Q: What is the target?

A: It is a B3 domain-containing protein from the beech family, Fagaceae, possibly just one domain of it.

Q: The binder is a 71-residue minibinder. Given these sequences, where does it sit?

Target: MKLDGHQVEKGEGPIGFDPRVIKKRITDSEIRGEGRLRLPVVGVKEHILPNWDKECVGSIKIGEQVAVTVWDCDTKSKHQLFFNKETGTNATYSFIGQWIEEFVSRKGLKKDDEIGLYWDQINLRFCFSILNQASSD

Starting binder: MTMQQKVNDFLYRQYKNMIRRLEDALAAEAGDDSREGRAARRLHRSMLRQLRRGWPEFLKEVARQEAAAAQ

Here is the predicted structure of the unmutated complex.
């Protein structure tokens, strides 16, 4: 028995342990029309930006946006958004652009859904999935 | 620039960044004659060769995506 990962033989165990997955609950403002998904700052700084070239990171920090691919792991589809950093009192990182159309409306996202996000350095894209659906109407 | 062209520009920069990081790692590992140091250099050289060989295919894939987006 050569394959000795503690998760390999179970098949039903926890989905692969990956400390780079950022988890977030969807807020009401993110589904209603701000046109953005706000991302946990610590997760972005620890798991996203260290993978990117320093010039790109520097330009994002001064307010420039970058066009990125977001892979939907649930539907196996590519979507394109802008990634930026907002400054001021709401200093956070966000997906902007067609966030409502490409994710909220298309996937039926609602308040309190939990999503997972990570950066795929092999395919040079974000990977997005719904981790838990809220049980509201 | 189209949205796909902007995405492709970002992809080019990140691919080159992977190459640069391996080059920097090899420079930092120069002179480490331990078994660990030699093993790290062998791995990083192999990865760097793979990325450099893959650059033309990466460019072709990006061009295909750009052409598909224009349809």
């Amino acid at each position: 028995m050569k394959l000795d990962g503690h998760q390999v033989e179970k098949g039903e165990g926890p989905i692969g342990f990956d400390p780079r997955v950022i988890k977030k609950r969807i807020t009401d403002s993110e589904i209603r029309g701000e046109g953005r998904l706000r991302l946990p700052v610590v997760g972005v700084k620890e798991h996203i930006l260290p993978n990117w070239d320093k010039e790109c990171v520097g330009s994002i920090k001064i307010g420039e946006q970058v066009a990125v691919t977001v892979w939907d792991c649930d539907t196996k589809s590519k979507h394109q958004l802008f990634f930026n950093k907002e400054t001021g009192t709401n200093a956070t990182y966000s997906f902007i652009g067609q966030w409502i159309e490409e994710f909220v409306s298309r996937k039926g996202l609602k308040k309190d859904d939990e999503i997972g996000l990570y950066w795929d350095q092999i395919n040079l894209r974000f990977c997005f999935s719904i981790l838990n659906q809220a049980s509201s109407d | 620039m189209t949205m796909q062209q902007k995405v492709n520009d970002f992809l080019y920069r990140q691919y080159k960044n992977m190459i640069r990081r391996l080059e920097d790692a090899l420079a930092a590992e120069a002179g480490d004659d331990s078994r660990e140091g030699r093993a790290a250099r062998r791995l990083h050289r192999s990865m760097l060769r793979q990325l450099r060989r893959g650059w033309p295919e990466f460019l072709k894939e990006v061009a295909r995506q750009e052409a598909a987006a224009a349809q």

A: Its first helix lies across target strands bearing Val66, Val68, Phe82, Trp119 and Leu124, and reaches the neighbouring Trp52, Asp53 and Cys56. These structures, and all the outcomes that follow, are model predictions, untested by experiment. Each trial edits the parent sequence, the best binder so far.

Q: The first trial changes phenylalanine 10 to isoleucine, asparagine 17 to tryptophan and arginine 21 to isoleucine, all in the first helix. What happens?

A: Predicted binding is far weaker, and the binder cannot be placed reliably. In the parent, Phe10 nestles among the target's Trp52, Cys56, Val66, Val68 and Trp119, while Asn17 and Arg21 hydrogen-bond to the target's backbone. Isoleucine may underfill that hydrophobic pocket, but the edits cannot be separated.

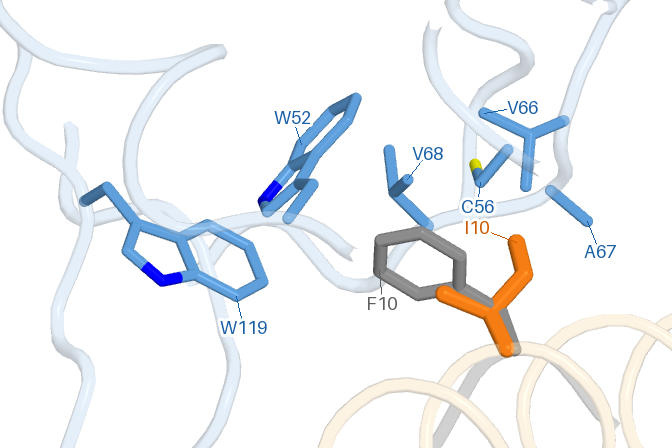
Phenylalanine 10 to isoleucine, overlaid on the parent's pose near Trp52, Val68 and Trp119, with the old side chain gray, the new one orange and target residues blue. Throughout, dashed lines are the polar contacts of just the one model drawn; the text follows the consensus of the predictions, so the two can differ.

Q: What about arginine 21 to tryptophan alone?

A: Predicted binding is about the same. The hydrogen bond to the backbone of target Pro50 goes, and the ring, along with binder Met18 and Leu22, meets the target around Pro14 and Ile15. The new nonpolar contact may offset the loss. The parent stays.

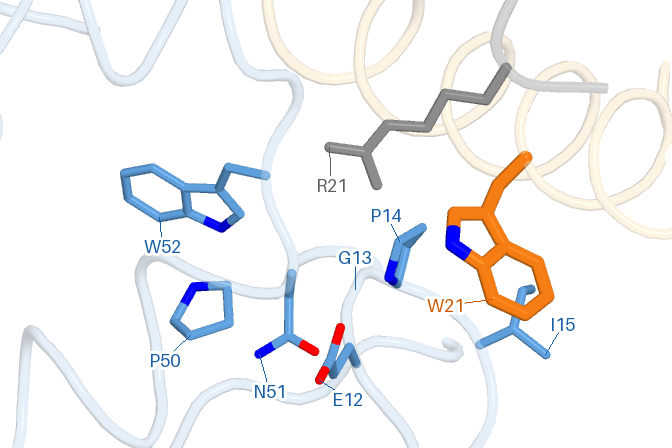
Arginine 21 to tryptophan, with the target's Pro14, Ile15 and Pro50.

Q: And asparagine 17 to aspartate?

A: The modelled interface deteriorates sharply, leaving no dependable placement. Asn17 hydrogen-bonds to the backbone of target Asn51 and rests against Asp53. Aspartate has nearly the same shape, but lacks the amide donor and would probably be repelled by Asp53.

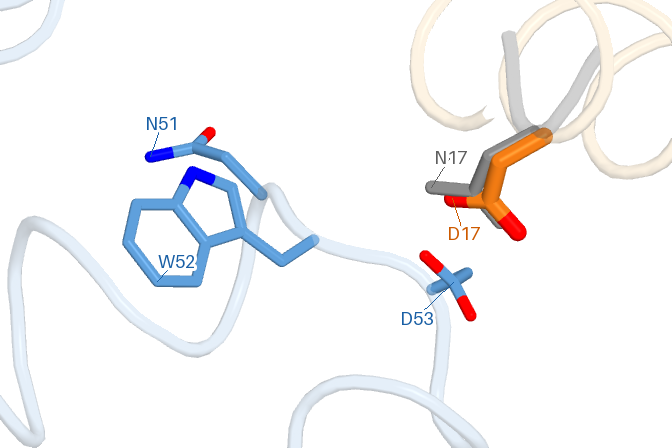
Asparagine 17 to aspartate, overlaid on the parent's pose beside the target's Asn51 and Asp53.

Q: How does the binder fare with lysine 6 to methionine, valine 7 to alanine and phenylalanine 10 to tyrosine?

A: It is a much poorer predicted binder, with an uncertain position. Lys6 normally lies against target Phe82, and Val7 against Ala67, Val68 and Gln80. Alanine could leave a gap, and tyrosine could push a hydroxyl into the hydrophobic pocket, though neither is tried alone.

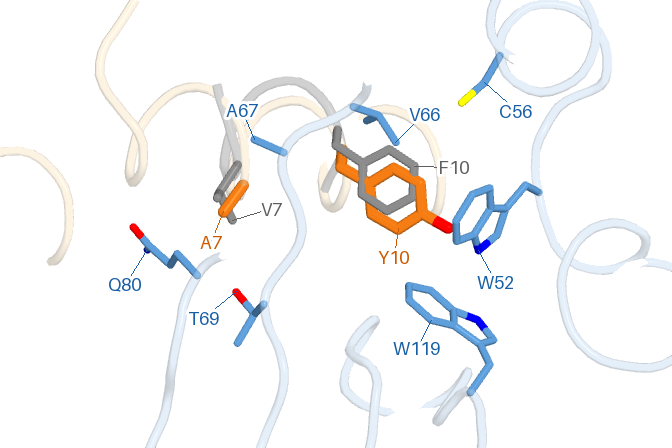
Phenylalanine 10 to tyrosine and valine 7 to alanine, overlaid on the parent's pose near the target's Trp52, Ala67 and Trp119.

Q: What does glutamine 14 to methionine do, midway along the first helix?

A: It is predicted to strengthen binding, and becomes the parent sequence. Methionine gives up glutamine's hydrogen bonds to target Asp53 but lies against Trp52, Asp53 and Leu124, where a flexible nonpolar chain plausibly fits well. Binder Met18 loses Leu124, while the second helix gains contacts: Gln50 with target Ile122, and Leu51 with Ile122 and Leu124.

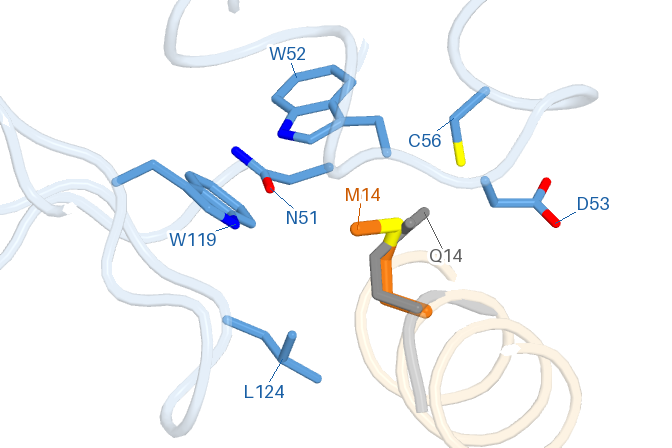
Glutamine 14 to methionine, among the target's Trp52, Asp53 and Leu124.

Q: Next come asparagine 17 to phenylalanine, aspartate 32 to leucine and leucine 43 to arginine. What is the result?

A: The modelled interface improves, and all three edits pass into the parent sequence. Asn17 by now touches only target Asp53, whereas Phe17 also reaches Trp52, possibly a favorable pairing of rings. Arg43, in the second helix, newly meets target Gly5, and loop position 32 stays clear of the target. No edit can take sole credit.

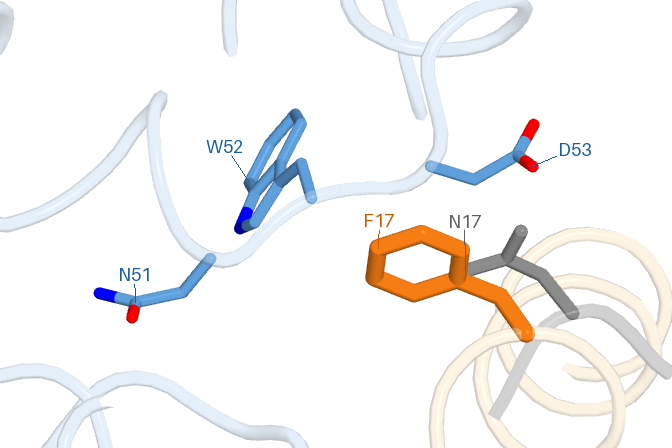
Asparagine 17 to phenylalanine, beside the target's Trp52 and Asp53.

Q: Does alanine 25 to methionine, late in the first helix, matter?

A: The modelled interaction is essentially unchanged. Neither side chain makes steady contact with the target, so the extra length appears to go unused, and Ala25 is kept.

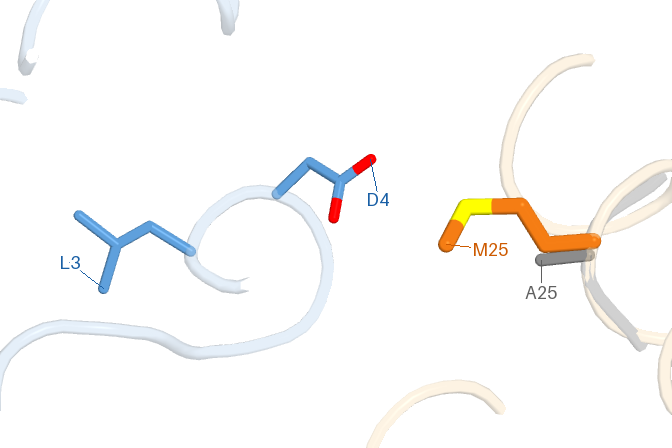
Alanine 25 to methionine, with the target's Leu3 and Asp4.

Q: What follows from methionine 14 to glutamine, arginine 41 to lysine and serine 46 to arginine?

A: Predicted binding holds level, so the parent stays. Gln14 regains its hydrogen bonds to target Asp53, and positions 41 and 46 remain out of contact. Binder Phe17 picks up target Asn51, while Arg21 and Leu22 reach Ile15. Methionine's earlier advantage may therefore depend on the surrounding sequence.

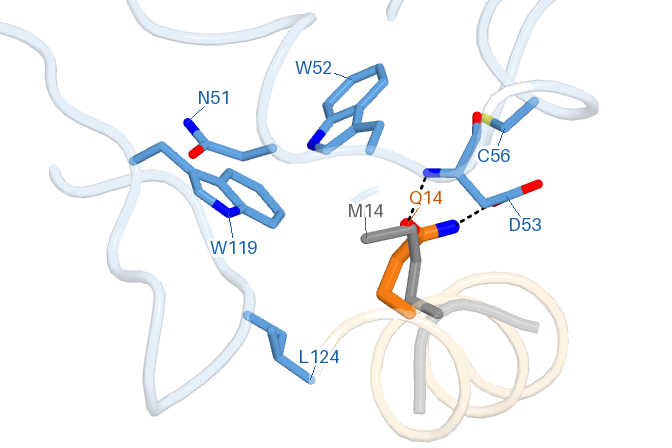
Methionine 14 to glutamine, near the target's Trp52, Asp53 and Leu124.

Q: And proline 56 to lysine, in the second helix?

A: The modelled interface is neither better nor worse. Lysine generally suits a helix better than proline, but neither touches the target here, and the edit is not kept.

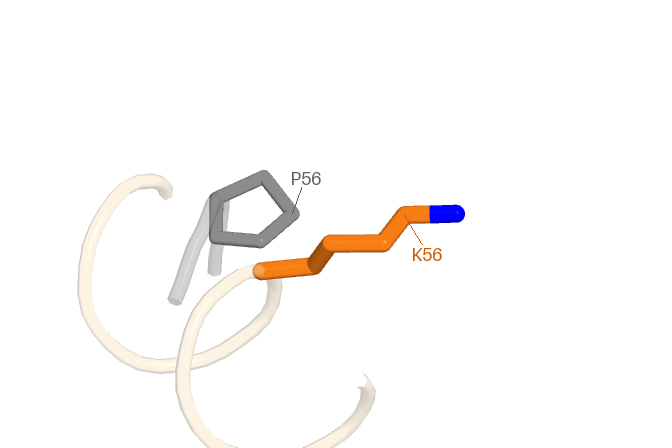
Proline 56 to lysine, with no target residue close enough to draw.

Q: Back in the first helix, what about tyrosine 15 to arginine?

A: The modelled interaction gets much weaker. Arginine still touches target Leu124, as tyrosine does, but binder Leu51 loses its contact with that residue. The ring may both cover Leu124 and support the second helix, which a flexible, charged chain would do poorly.

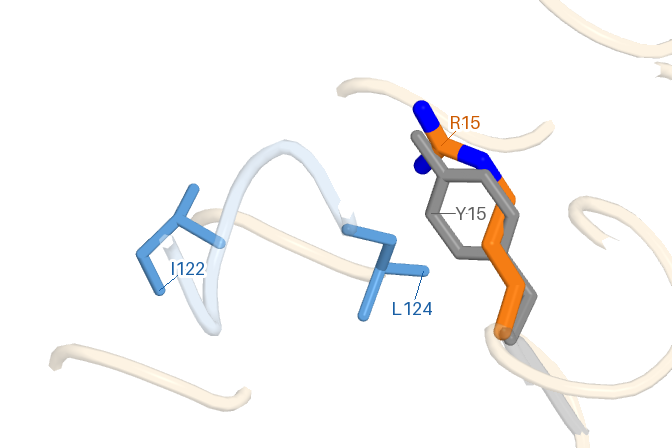
Tyrosine 15 to arginine, next to the target's Ile122 and Leu124.

Q: What comes of leucine 51 to phenylalanine?

A: Predicted binding shows no real change, and leucine stays. The ring keeps the contacts with target Ile122 and Leu124, although binder Gln50 slips off Ile122. This nonpolar patch seems to accept either side chain.

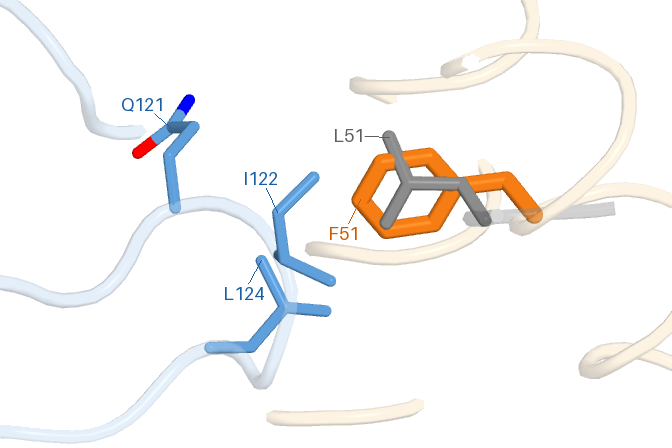
Leucine 51 to phenylalanine, against the target's Ile122 and Leu124.

Q: How about lysine 6 to phenylalanine, arginine 21 to lysine and glutamine 50 to asparagine?

A: Together they are predicted to weaken binding greatly. Phe6 loses lysine's contact with target Phe82 and only grazes Ala67. Lys21 hydrogen-bonds to the backbone of Pro50, which Arg21 now merely brushes, and Asn50 still meets Ile122. Losing Phe82 is a plausible cause, though it is not isolated.

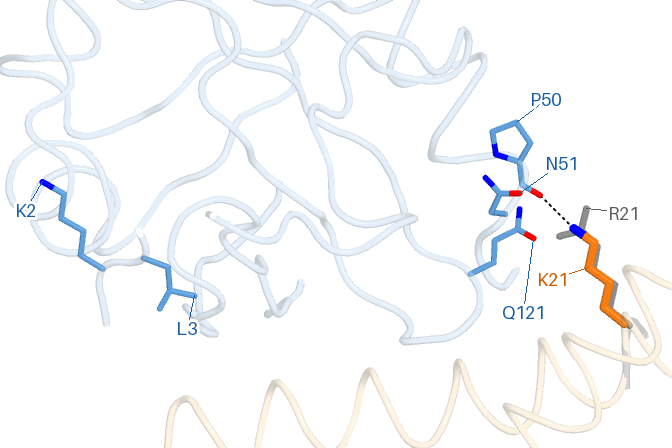
Arginine 21 to lysine, near the target's Pro50, Asn51 and Gln121.

Q: What happens with tyrosine 15 to valine?

A: This is a far poorer predicted binder, for which no convincing placement emerges. Valine is nonpolar but short, and may fail to cover target Leu124. Taken with the arginine result, this suggests that tyrosine's broad ring matters.

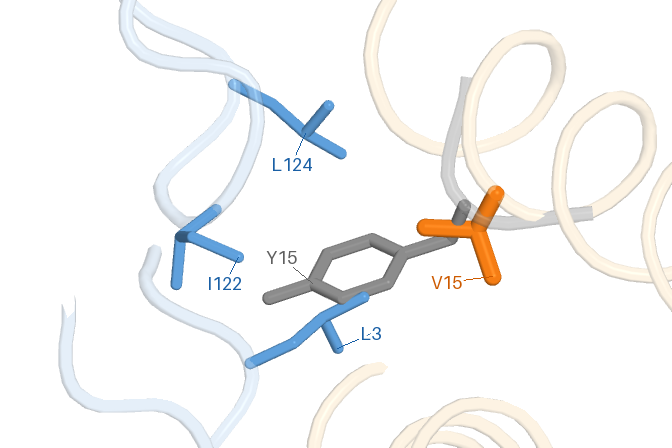
Tyrosine 15 to valine, overlaid on the parent's pose near the target's Ile122 and Leu124.

Q: And arginine 43 to asparagine?

A: The modelled interaction is about as strong as before, and Arg43 remains. Asparagine loses target Gly5 and only skims His6. Arginine's contact thus looks dispensable, hinting that the earlier three-edit gain owes more to Phe17, although Leu32 is not ruled out.

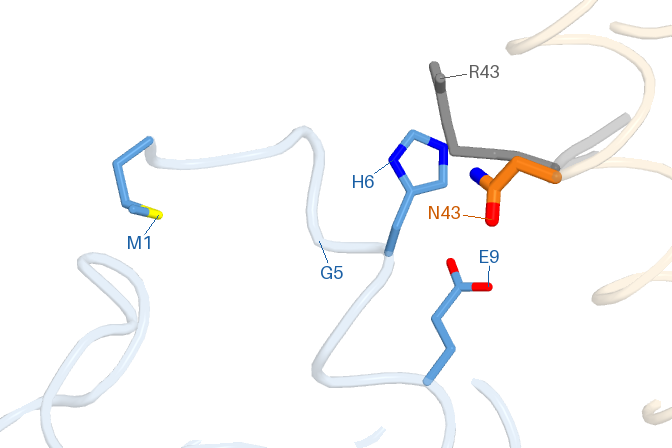
Arginine 43 to asparagine, by the target's Gly5 and His6.

Q: What do leucine 11 to glutamine, arginine 21 to lysine and arginine 43 to alanine do?

A: Predicted binding is weaker. Gln11 trades leucine's nonpolar contact with target Leu124 for hydrogen bonds to the backbone of Asn123 and Leu124. Lys21 hardly reaches Pro50, and Ala43 loses Gly5. The new bonds may not repay the cost of burying a polar group, but the other edits could contribute.

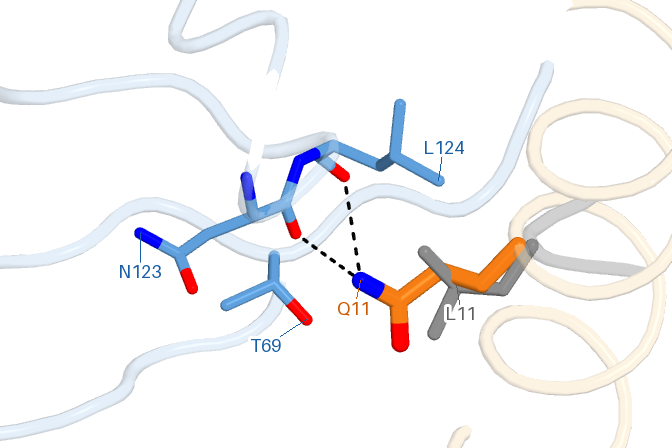
Leucine 11 to glutamine, beside the target's Asn123 and Leu124.

Q: What about valine 7 to isoleucine, arginine 21 to lysine and methionine 47 to alanine?

A: The modelled interface deteriorates. Ile7 keeps valine's partners, Lys21 stays marginal, and binder Arg13 gains contact with target Cys56. Met47 spans the target's Gly5, Gln121 and Ile122, whereas alanine just grazes Ile122. That lost reach is the likeliest explanation, though the edits come as a group.

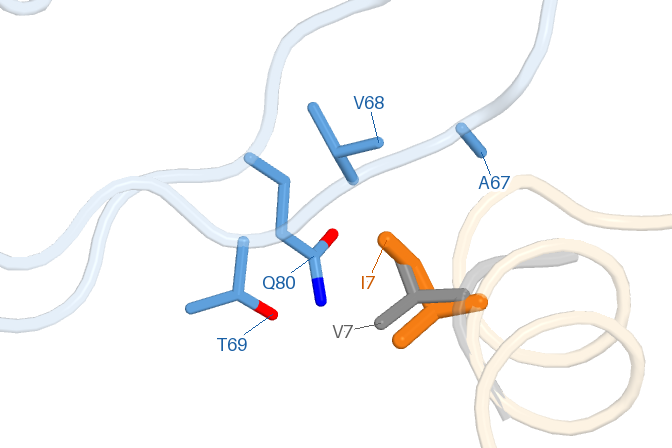
Valine 7 to isoleucine, against the target's Ala67, Val68 and Gln80.

Q: How does the binder respond to phenylalanine 17 to tyrosine, methionine 18 to leucine and histidine 44 to methionine?

A: Predicted binding is much weaker, with no trustworthy arrangement of the complex. In the parent, Phe17 lies against target Trp52 and Asp53, Met18 meets Gln121, and His44 makes no steady contact. The added hydroxyl or the branched leucine might fit poorly, but the contacts cannot say which.

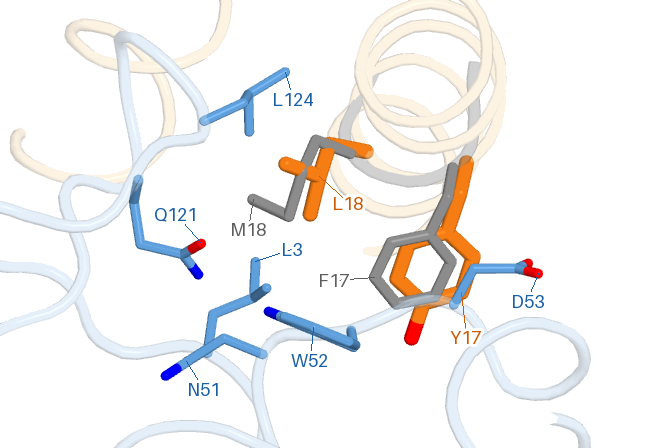
Methionine 18 to leucine and phenylalanine 17 to tyrosine, overlaid on the parent's pose near the target's Trp52, Asp53 and Gln121.

Q: And leucine 11 to phenylalanine, phenylalanine 17 to tyrosine and leucine 22 to isoleucine?

A: The modelled interaction gets far weaker, and the binder's position is again unresolved. Phe11 might crowd target Leu124, while Leu22 has no steady contact to lose. Tyr17 is shared with the previous trial, which makes it suspect without proving it responsible.

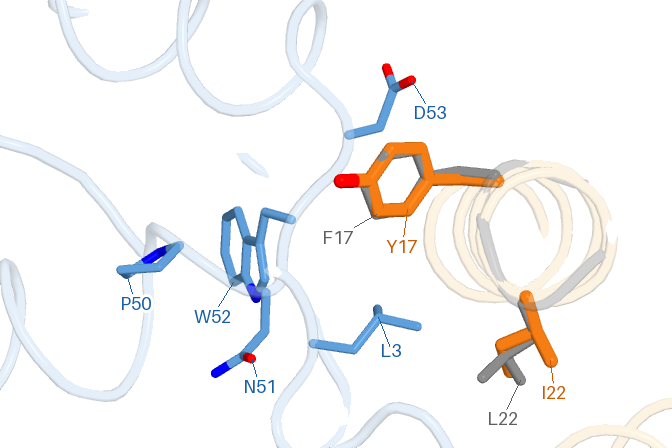
Phenylalanine 17 to tyrosine and leucine 22 to isoleucine, overlaid on the parent's pose near the target's Pro50, Trp52 and Asp53.

Q: Which design is best overall?

A: The one carrying glutamine 14 to methionine, asparagine 17 to phenylalanine, aspartate 32 to leucine and leucine 43 to arginine. It is a far better predicted binder than the start, with a confidently modelled interface.

Its sequence is: MTMQQKVNDFLYRMYKFMIRRLEDALAAEAGLDSREGRAARRRHRSMLRQLRRGWPEFLKEVARQEAAAAQ

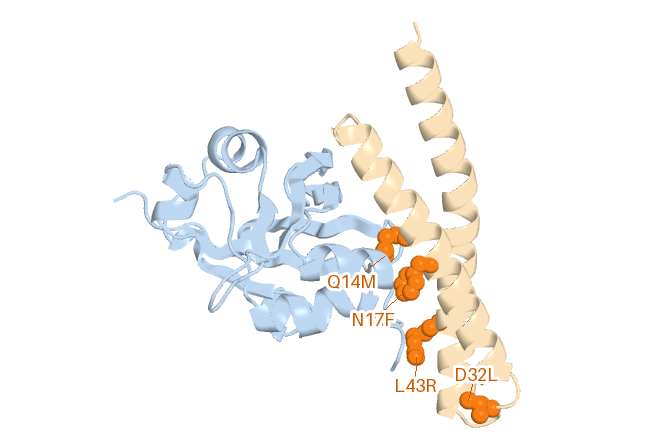
The final complex, with the target pale blue, the binder pale orange and the side chains that differ from the start as orange spheres.

Q: What does this target want from a binder?

A: The predictions favor a largely nonpolar first-helix face. Binder Met3, Lys6 and Val7 cover the strands around target Ala67 and Phe82, Gln4 hydrogen-bonds to Gln80, and Phe10 fills the pocket by Trp52 and Trp119. Phe17 and Met14 suit the surface at Trp52, though glutamine can serve at 14. Leu11 and especially the ring of Tyr15 cover target Leu124. From the second helix, a long Met47 and leucine or phenylalanine at 51 engage target Ile122.

They argue most directly against aspartate at binder position 17 and arginine or valine at 15. Evidence from combined edits also cautions against tyrosine at 17, replacing Lys6, Phe10 or Leu11, and shortening Met47. The single edits at 25, 43 and 56 make little predicted difference.